# A nanobody on a four-helix bundle, mutation by mutation

The surface this nanobody covers is a patchwork: an N-terminal stretch, a helix end running into an aromatic loop, and the side of a later helix. It belongs to a four-helix bundle protein from Candidatus Marinimicrobia.

Target sequence: MSNKITAVTDLDIYQMAEKFSDRVWNLVLQFSTFERDTLGKNLVRAADSISLNIAEGFGRFSYRDSLRFSIIARGSFEETKAALRKCFRRGLISREDLKLFAEEIDSFGPKLNAFIGKQRQFVENSHEIHETVTPEYDHTMNKASNFYAEFEIAGTIA

Starting nanobody: DVQLVESGGGLVHPGGSLRLSCAASGRTSSISGMGWFRQAPGKDREFVAAINSITGSTYYADSVQGRFTISRDNDKNSVYLQMNSLKPEDTAVYYCAARAHTSDEDSYYFKIYWGRGTQVTVSS

Computed backbone of the complex, before any changes:
Amino acid sequence: MSNKITAVTDLDIYQMAEKFSDRVWNLVLQFSTFERDTLGKNLVRAADSISLNIAEGFGRFSYRDSLRFSIIARGSFEETKAALRKCFRRGLISREDLKLFAEEIDSFGPKLNAFIGKQRQFVENSHEIHETVTPEYDHTMNKASNFYAEFEIAGTIA
Amino acid sequence: DVQLVESGGGLVHPGGSLRLSCAASGRTSSISGMGWFRQAPGKDREFVAAINSITGSTYYADSVQGRFTISRDNDKNSVYLQMNSLKPEDTAVYYCAARAHTSDEDSYYFKIYWGRGTQVTVSS
């Protein structure tokens, strides 16, 4: 596919974030009024923020700003994972649905980190940072992840 | 590939208003953002205001927040800067800028295209 990126909708990472947030939306529609007005509202806001921050960064005038918004998007992704853990512990999501979310999470996380890593290279190459710097790699975000395994391991310590 | 033509500069008294316009032409479909920068004599060019063409969001330098408003027309080829409550420190050459992705680059490269600038002078 001879694709040239001319719009944020051409980015794979944006498309994945949009799909993920739509799945979150459909989950929250099944919540009771109380659940929706509390945890559900926060879950939807966090999930929607992932793609919105990627899009904001795509339209910013500097590579440093673009990077900053992608890092904010990663924060929203972590917040979404935390809210999904609460959803499971409170009986708001089935194991079957959680597995589907986990597949998307495990695919998206490494790709978001790779996207951020490439943006760091553009910041360095644009001479916005002239110090000798070895790019710090966020190994926490690049580990092979298995989100669902968190819910099978009896080692959850209260 | 992108041409930018500014207009609307001039001389005003402190507290006055001006409206700057910028028309883009050429390869405008690749524009992801438009905005304004300014350069006062002896100073570096600084960011003023921009509109994200992708999200429609607007953002401003702290020094102009609440006084300046950026907007665009429906066809997205022109942007405007409404400058209210002007101060002597707003005196500068104002440059229209467009952020555009090139058809020959990886997804993360862009170029900034600049207009020739329009003078704004705020003086008693």

All structures and binding changes here are computed, with none measured at the bench. Numbering runs sequentially along each chain, without an antibody scheme. Each candidate mutates the reference, meaning the best nanobody so far, which at first is the starting design.

## 1. Positions 30, 33 and 109

The first candidate has alanine in place of both Ser30 and Gly33 in CDR1, and aspartate in place of Tyr109 in CDR3. Ser30 has no steady contact, Gly33 grazes the target's Gly59 and Phe61, and Tyr109 rests on its Phe122.

Predicted binding is enhanced, and this becomes the reference. Ala30 brushes the target's Thr6, Ala33 packs against its Gly59 and Phe61, and Asp109 hydrogen-bonds to its Tyr63 while retaining Phe122. The added methyl at 33 may fill a small gap, though no mutation can claim sole credit.

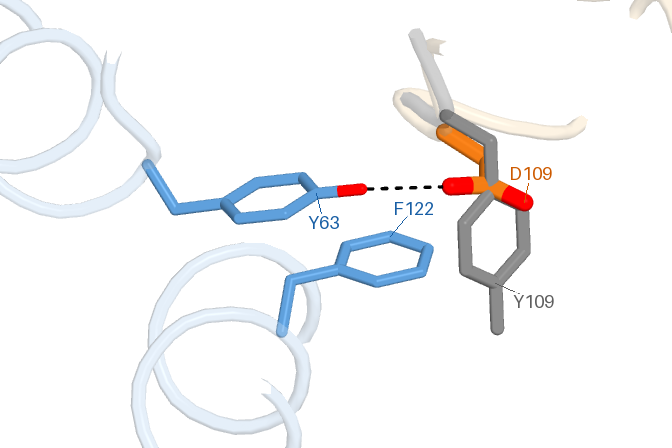
Aspartate (orange) in place of Tyr109 (gray), beside the target's Tyr63 and Phe122 (blue). Throughout, dashed lines are the polar contacts of just the one model drawn; the discussion ignores those that don't recur across predictions.

## 2. Positions 35 and 110

Next come valine in place of Gly35, which skims the target's Phe61, and aspartate in place of Phe110, which lies against its Phe61, Ser62 and Tyr63.

Predicted affinity turns out about unchanged, so the reference stays. Asp110 keeps only the target's Tyr63, while Val35 packs against its Phe61. Valine may be making up for the missing ring.

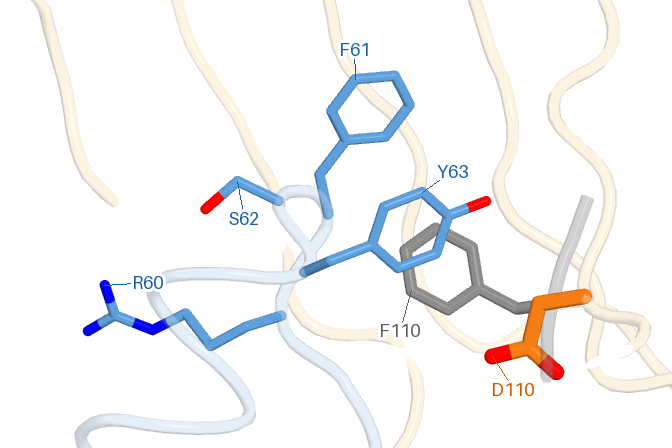
Aspartate in place of Phe110, with target residues Arg60 through Tyr63.

## 3. Positions 33 and 104

This candidate puts tyrosine in place of Ala33, which sits against the target's Gly59 and Phe61, and glutamine in place of Asp104, which just reaches its Ile5.

The modelled effect is a large reduction in affinity. No reliable pose emerges, so there are no new contacts to read. Tyrosine plausibly overcrowds a snug spot, although glutamine could contribute.

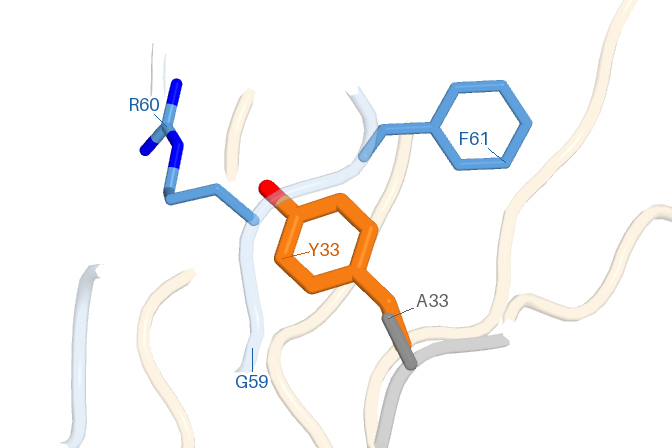
Tyrosine in place of Ala33, with the target's Gly59, Arg60 and Phe61.

## 4. Positions 29 and 50

Here we have threonine in place of Ser29, lightly touching the target's Thr6, and tryptophan in place of CDR2's Ala50, which meets its Phe61.

The variant's predicted binding underperforms the reference. Thr29 changes little. Trp50 contacts the target's Phe61 and hydrogen-bonds to its Gly59 backbone, but the nanobody's Ala33, Ala97 and Arg99 all lose Phe61. The bulky indole probably disrupts the pocket around that ring.

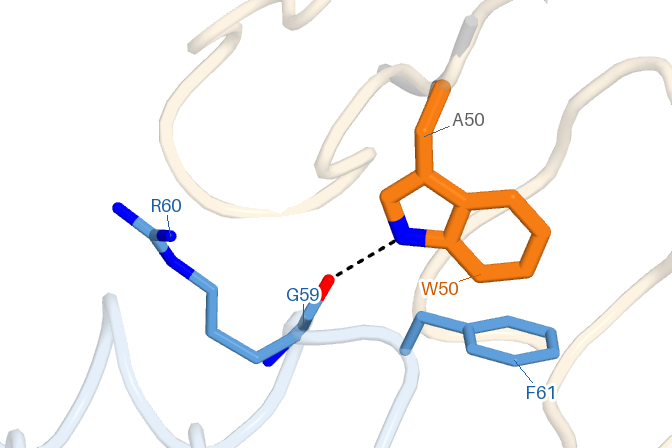
Tryptophan in place of Ala50, near the target's Gly59, Arg60 and Phe61.

## 5. Position 32

Asparagine goes in place of Ser32, which packs against the target's Phe58 and hydrogen-bonds to its backbone.

Computed binding is preserved, and the reference stands. Asn32 keeps the packing but loses the bond. New contacts elsewhere, including the nanobody's Asp106 with the target's Leu11 and Asp12, may compensate.

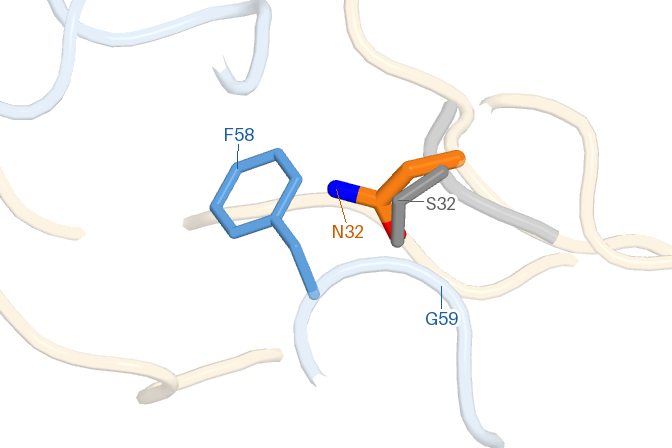
Asparagine in place of Ser32, beside the target's Phe58 and Gly59.

## 6. Position 105

The mutation is serine in place of Glu105, a CDR3 residue in glancing contact with the target's Ile5.

Expected affinity comes out much the same, leaving the reference in place. Ser105 settles against the target's Asn3. Glutamate's charge apparently matters little here.

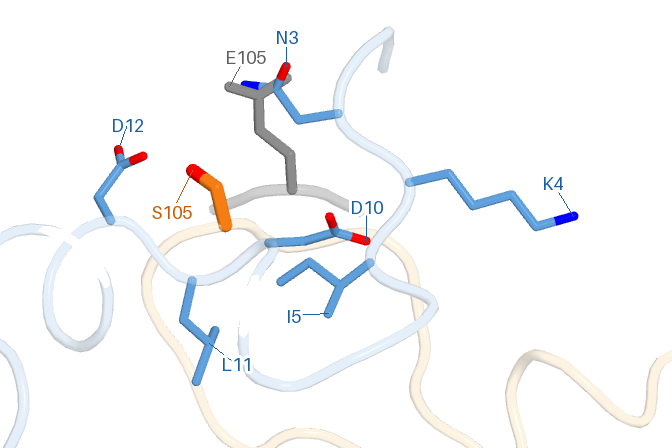
Serine in place of Glu105, with the target's Asn3, Lys4, Ile5 and nearby residues.

## 7. Position 102

This candidate carries valine in place of Thr102, which has no persistent target contact.

In the modelled complex, this is an affinity-enhancing change, and it becomes the reference. Val102 makes no steady contact either. However, the nanobody's His101 moves from the target's Phe58 to its Val8 and Leu11, and the nanobody's Ile54 gains the target's Thr9. Swapping a hydroxyl for a methyl may act indirectly, by reshaping CDR3.

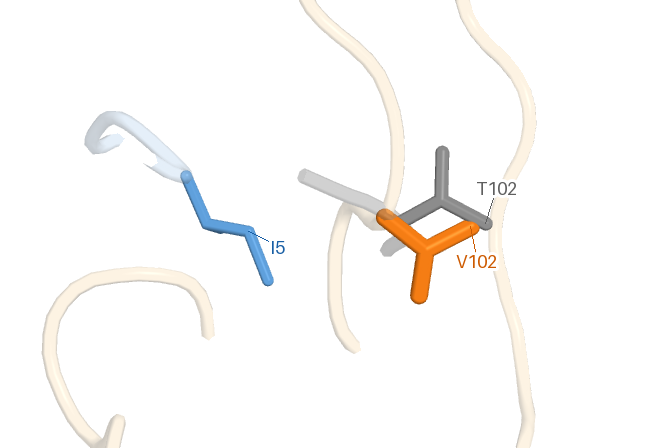
Valine in place of Thr102, with the target's Ile5.

## 8. Position 33

Now serine goes in place of Ala33, whose methyl meets the target's Gly59 and Phe61.

Predicted binding falls short of the reference. Ser33 keeps both contacts and adds a hydrogen bond to the target's Gly59 backbone, but the nanobody's Tyr59 loses its bond to that residue. A hydroxyl in this tight space may compete with an existing partner.

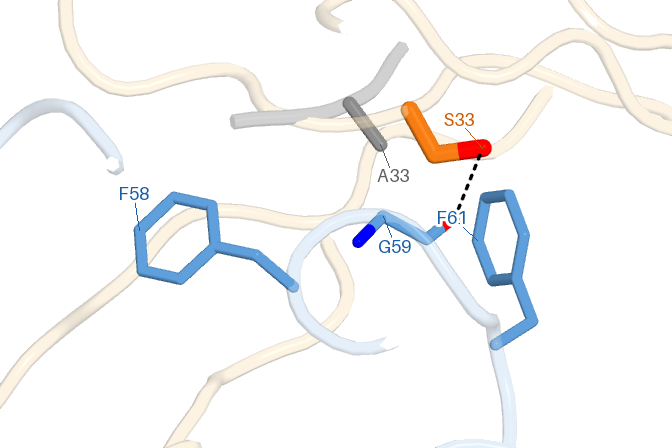
Serine in place of Ala33, with the target's Phe58, Gly59 and Phe61.

## 9. Positions 109 and 111

This pair is arginine in place of Asp109 and valine in place of Lys111. Asp109 hydrogen-bonds to the target's Tyr63 and touches its Phe122, while Lys111 has no lasting contact.

Computed binding is enhanced, making this the reference. Arg109 lies against the target's Tyr63 and Phe122 and hydrogen-bonds to its Asn3. Val111 grazes the target's Asn3 and Ile5. Arginine's length and flat guanidinium group suit bridging aromatic and polar partners, but the gain belongs to the pair.

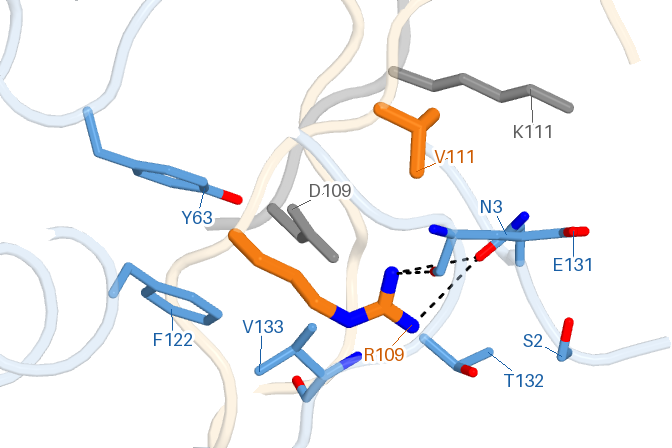
Arginine in place of Asp109 and valine in place of Lys111, with target residues including Asn3, Tyr63 and Phe122.

## 10. Position 110

Asparagine goes in place of Phe110, which packs against the target's Phe61, Ser62 and Tyr63 and bonds to Tyr63 through its backbone.

Predicted affinity turns out far lower. Asn110 holds on to the target's Tyr63 but loses its Phe61 and Ser62. The ring's packing probably matters. Aspartate was tolerated here in candidate 2, but with Val35 alongside and in an earlier reference.

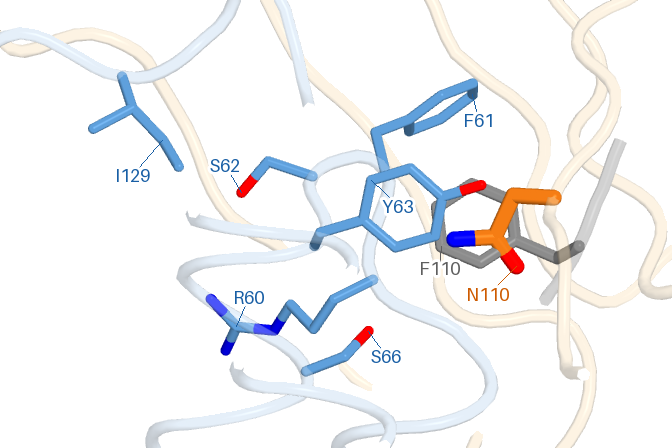
Asparagine in place of Phe110, with target residues including Phe61, Ser62 and Tyr63.

## 11. Positions 29, 106 and 107

This candidate has arginine in place of Ser29, glutamine in place of Asp106 and tyrosine in place of Ser107. The originals only brush the target's Ala7, Lys118 and Phe122, respectively.

The combination is predicted to be affinity-neutral, and the reference stays. Arg29 remains peripheral, Gln106 reaches the target's Ile5 and Asp12, and Tyr107 meets its Lys118. The nanobody's Arg27 and Ala30 lose the target's Ile5, perhaps cancelling those gains.

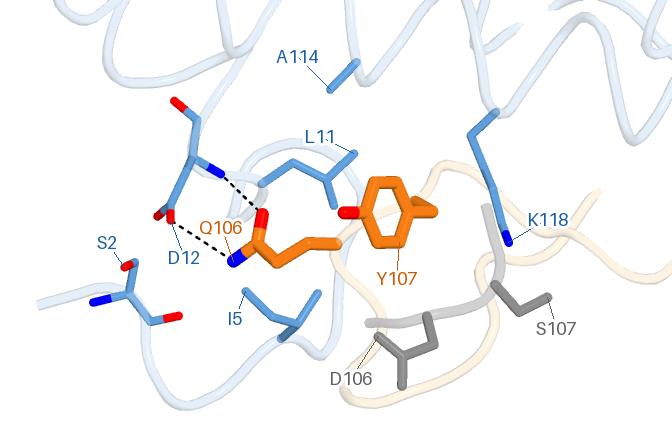
Glutamine in place of Asp106 and tyrosine in place of Ser107, with the old binder laid onto the new pose near the target's Ile5, Asp12 and Lys118.

## 12. Positions 107, 109 and 110

The mutations are tyrosine in place of Ser107, aspartate in place of Arg109 and leucine in place of Phe110. Ser107 skims the target's Phe122, Arg109 spans its Asn3, Tyr63 and Phe122, and Phe110 covers its Phe61 through Tyr63.

Modelled binding underperforms the reference by a wide margin, and the pose shifts. Tyr107 meets the target's Lys118 and Phe122, but Asp109 keeps only Phe122 and Leu110 only Tyr63. Thinner coverage of the aromatic loop is a likely cause.

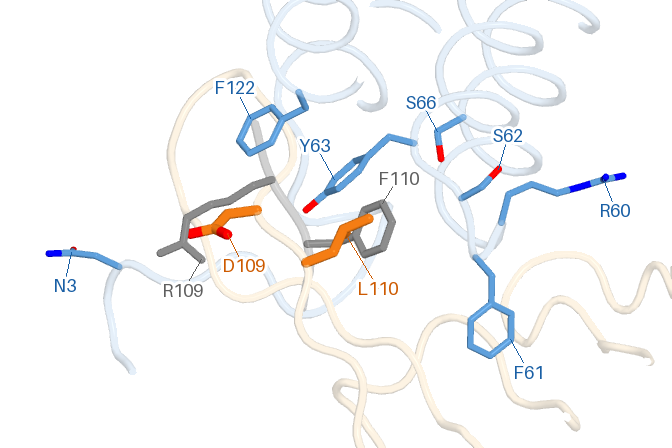
Leucine in place of Phe110 and aspartate in place of Arg109, with target residues including Asn3, Phe61, Tyr63 and Phe122.

## 13. Position 99

Leucine goes in place of Arg99, which hydrogen-bonds to the backbone of the target's Phe58 and Arg60 and leans on its Phe58 and Phe61.

Predicted binding is preserved, and the reference is kept. In a shifted pose, Leu99 packs along the target's Gly59 through Phe61, and the nanobody's His101 bonds to the target's Phe58 backbone. Together they may replace what arginine supplies.

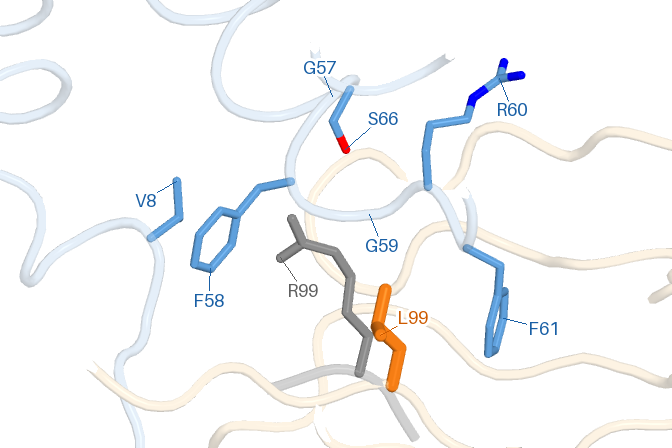
Leucine in place of Arg99, with target residues including Phe58 through Phe61.

## 14. Positions 30, 109 and 111

This candidate has serine in place of Ala30, aspartate in place of Arg109 and lysine in place of Val111. Ala30 contacts the target's Ile5 and Thr6, Arg109 its Asn3, Tyr63 and Phe122, and Val111 lightly its Asn3 and Ile5.

Computed affinity turns out much lower. The pose moves: Ser30 only grazes the target's Thr6, Asp109 bonds to its Tyr63 but misses Asn3, and Lys111 has no steady partner. These reversions together seem to loosen the hold on the target's N-terminus.

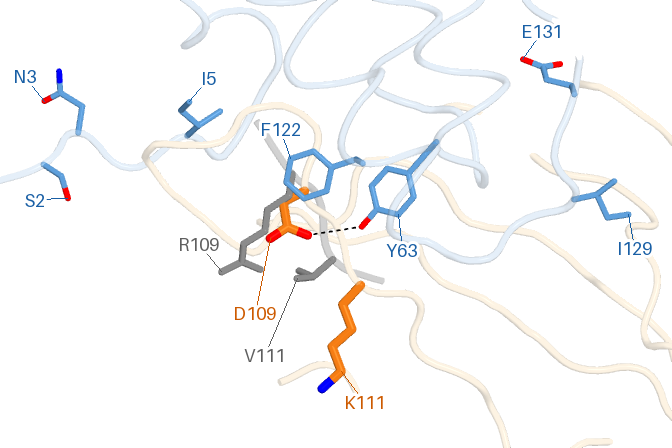
Aspartate in place of Arg109 and lysine in place of Val111, with target residues including Asn3, Ile5, Tyr63 and Phe122.

## 15. Positions 33, 101 and 111

Here we have serine in place of Ala33, proline in place of His101 and lysine in place of Val111. Ala33 meets the target's Gly59 and Phe61, and Val111 brushes its Asn3 and Ile5. His101 contacts the target's Val8 and Leu11 and pairs backbones with its Thr6.

The set is predicted to reduce affinity, and the pose shifts. Ser33 again bonds to the target's Gly59, Pro101 merely skims its Ala7, and Lys111 loses contact. Proline lacks a backbone NH, which may break the pairing, though Ser33 alone was already unfavorable.

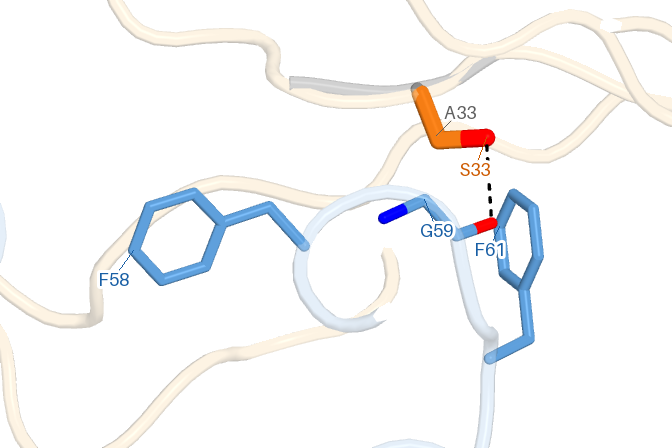
Serine in place of Ala33, beside the target's Phe58, Gly59 and Phe61.

## 16. Position 107

This candidate has only tyrosine in place of Ser107, which makes slight contact with the target's Phe122.

Its predicted binding trails the reference. Tyr107 lands on the target's Ile5 and Leu11, while the nanobody's Arg27 and Ala30 lose Ile5. The ring finds different partners in different candidates and may trade away existing contacts, a cost that accompanying mutations could have masked in candidate 11.

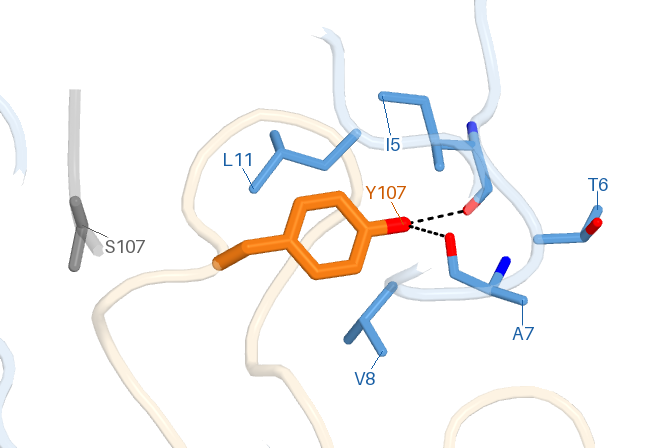
Tyrosine in place of Ser107, with the old binder laid onto the new pose near the target's Ile5 and Leu11.

## What the target wants

The best design is candidate 9, with a confidently modelled interface and far better predicted binding than the start. It carries Ala30, Ala33, Val102, Arg109 and Val111.

Final sequence: DVQLVESGGGLVHPGGSLRLSCAASGRTSAISAMGWFRQAPGKDREFVAAINSITGSTYYADSVQGRFTISRDNDKNSVYLQMNSLKPEDTAVYYCAARAHVSDEDSYRFVIYWGRGTQVTVSS

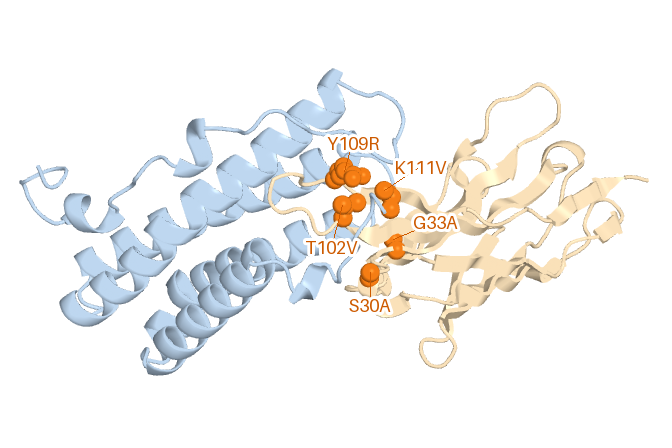
The final complex, with the target pale blue, the nanobody pale orange and side chains that differ from the start as orange spheres.

The predictions favor a close, largely nonpolar pocket around the target's Phe61, lined by the nanobody's Ala33, Phe37, Ala50, Ala97, Phe110 and Ile112. Positions 33 and 50 do best as alanine, and 110 is safest as phenylalanine. Position 99 accepts arginine or leucine. Nearby, the nanobody's Asn52, Thr55 and Ser57 offer polar groups to the target's Glu56, though none was varied.

The models also favor holding the target's N-terminus. The nanobody's Ala30 packs there, His101 and Ser103 pair with its backbone, and Val102 seems to help indirectly. Arg109, introduced with Val111, links the target's Asn3 to its Tyr63 and Phe122, while the nanobody's Tyr108 covers the target's Phe115 and Lys118.

The predictions argue against bulk at nanobody positions 33 and 50, serine at 33, tyrosine alone at 107, and losing the ring at 110 without compensation. A new contact is worth weighing against the ones it displaces.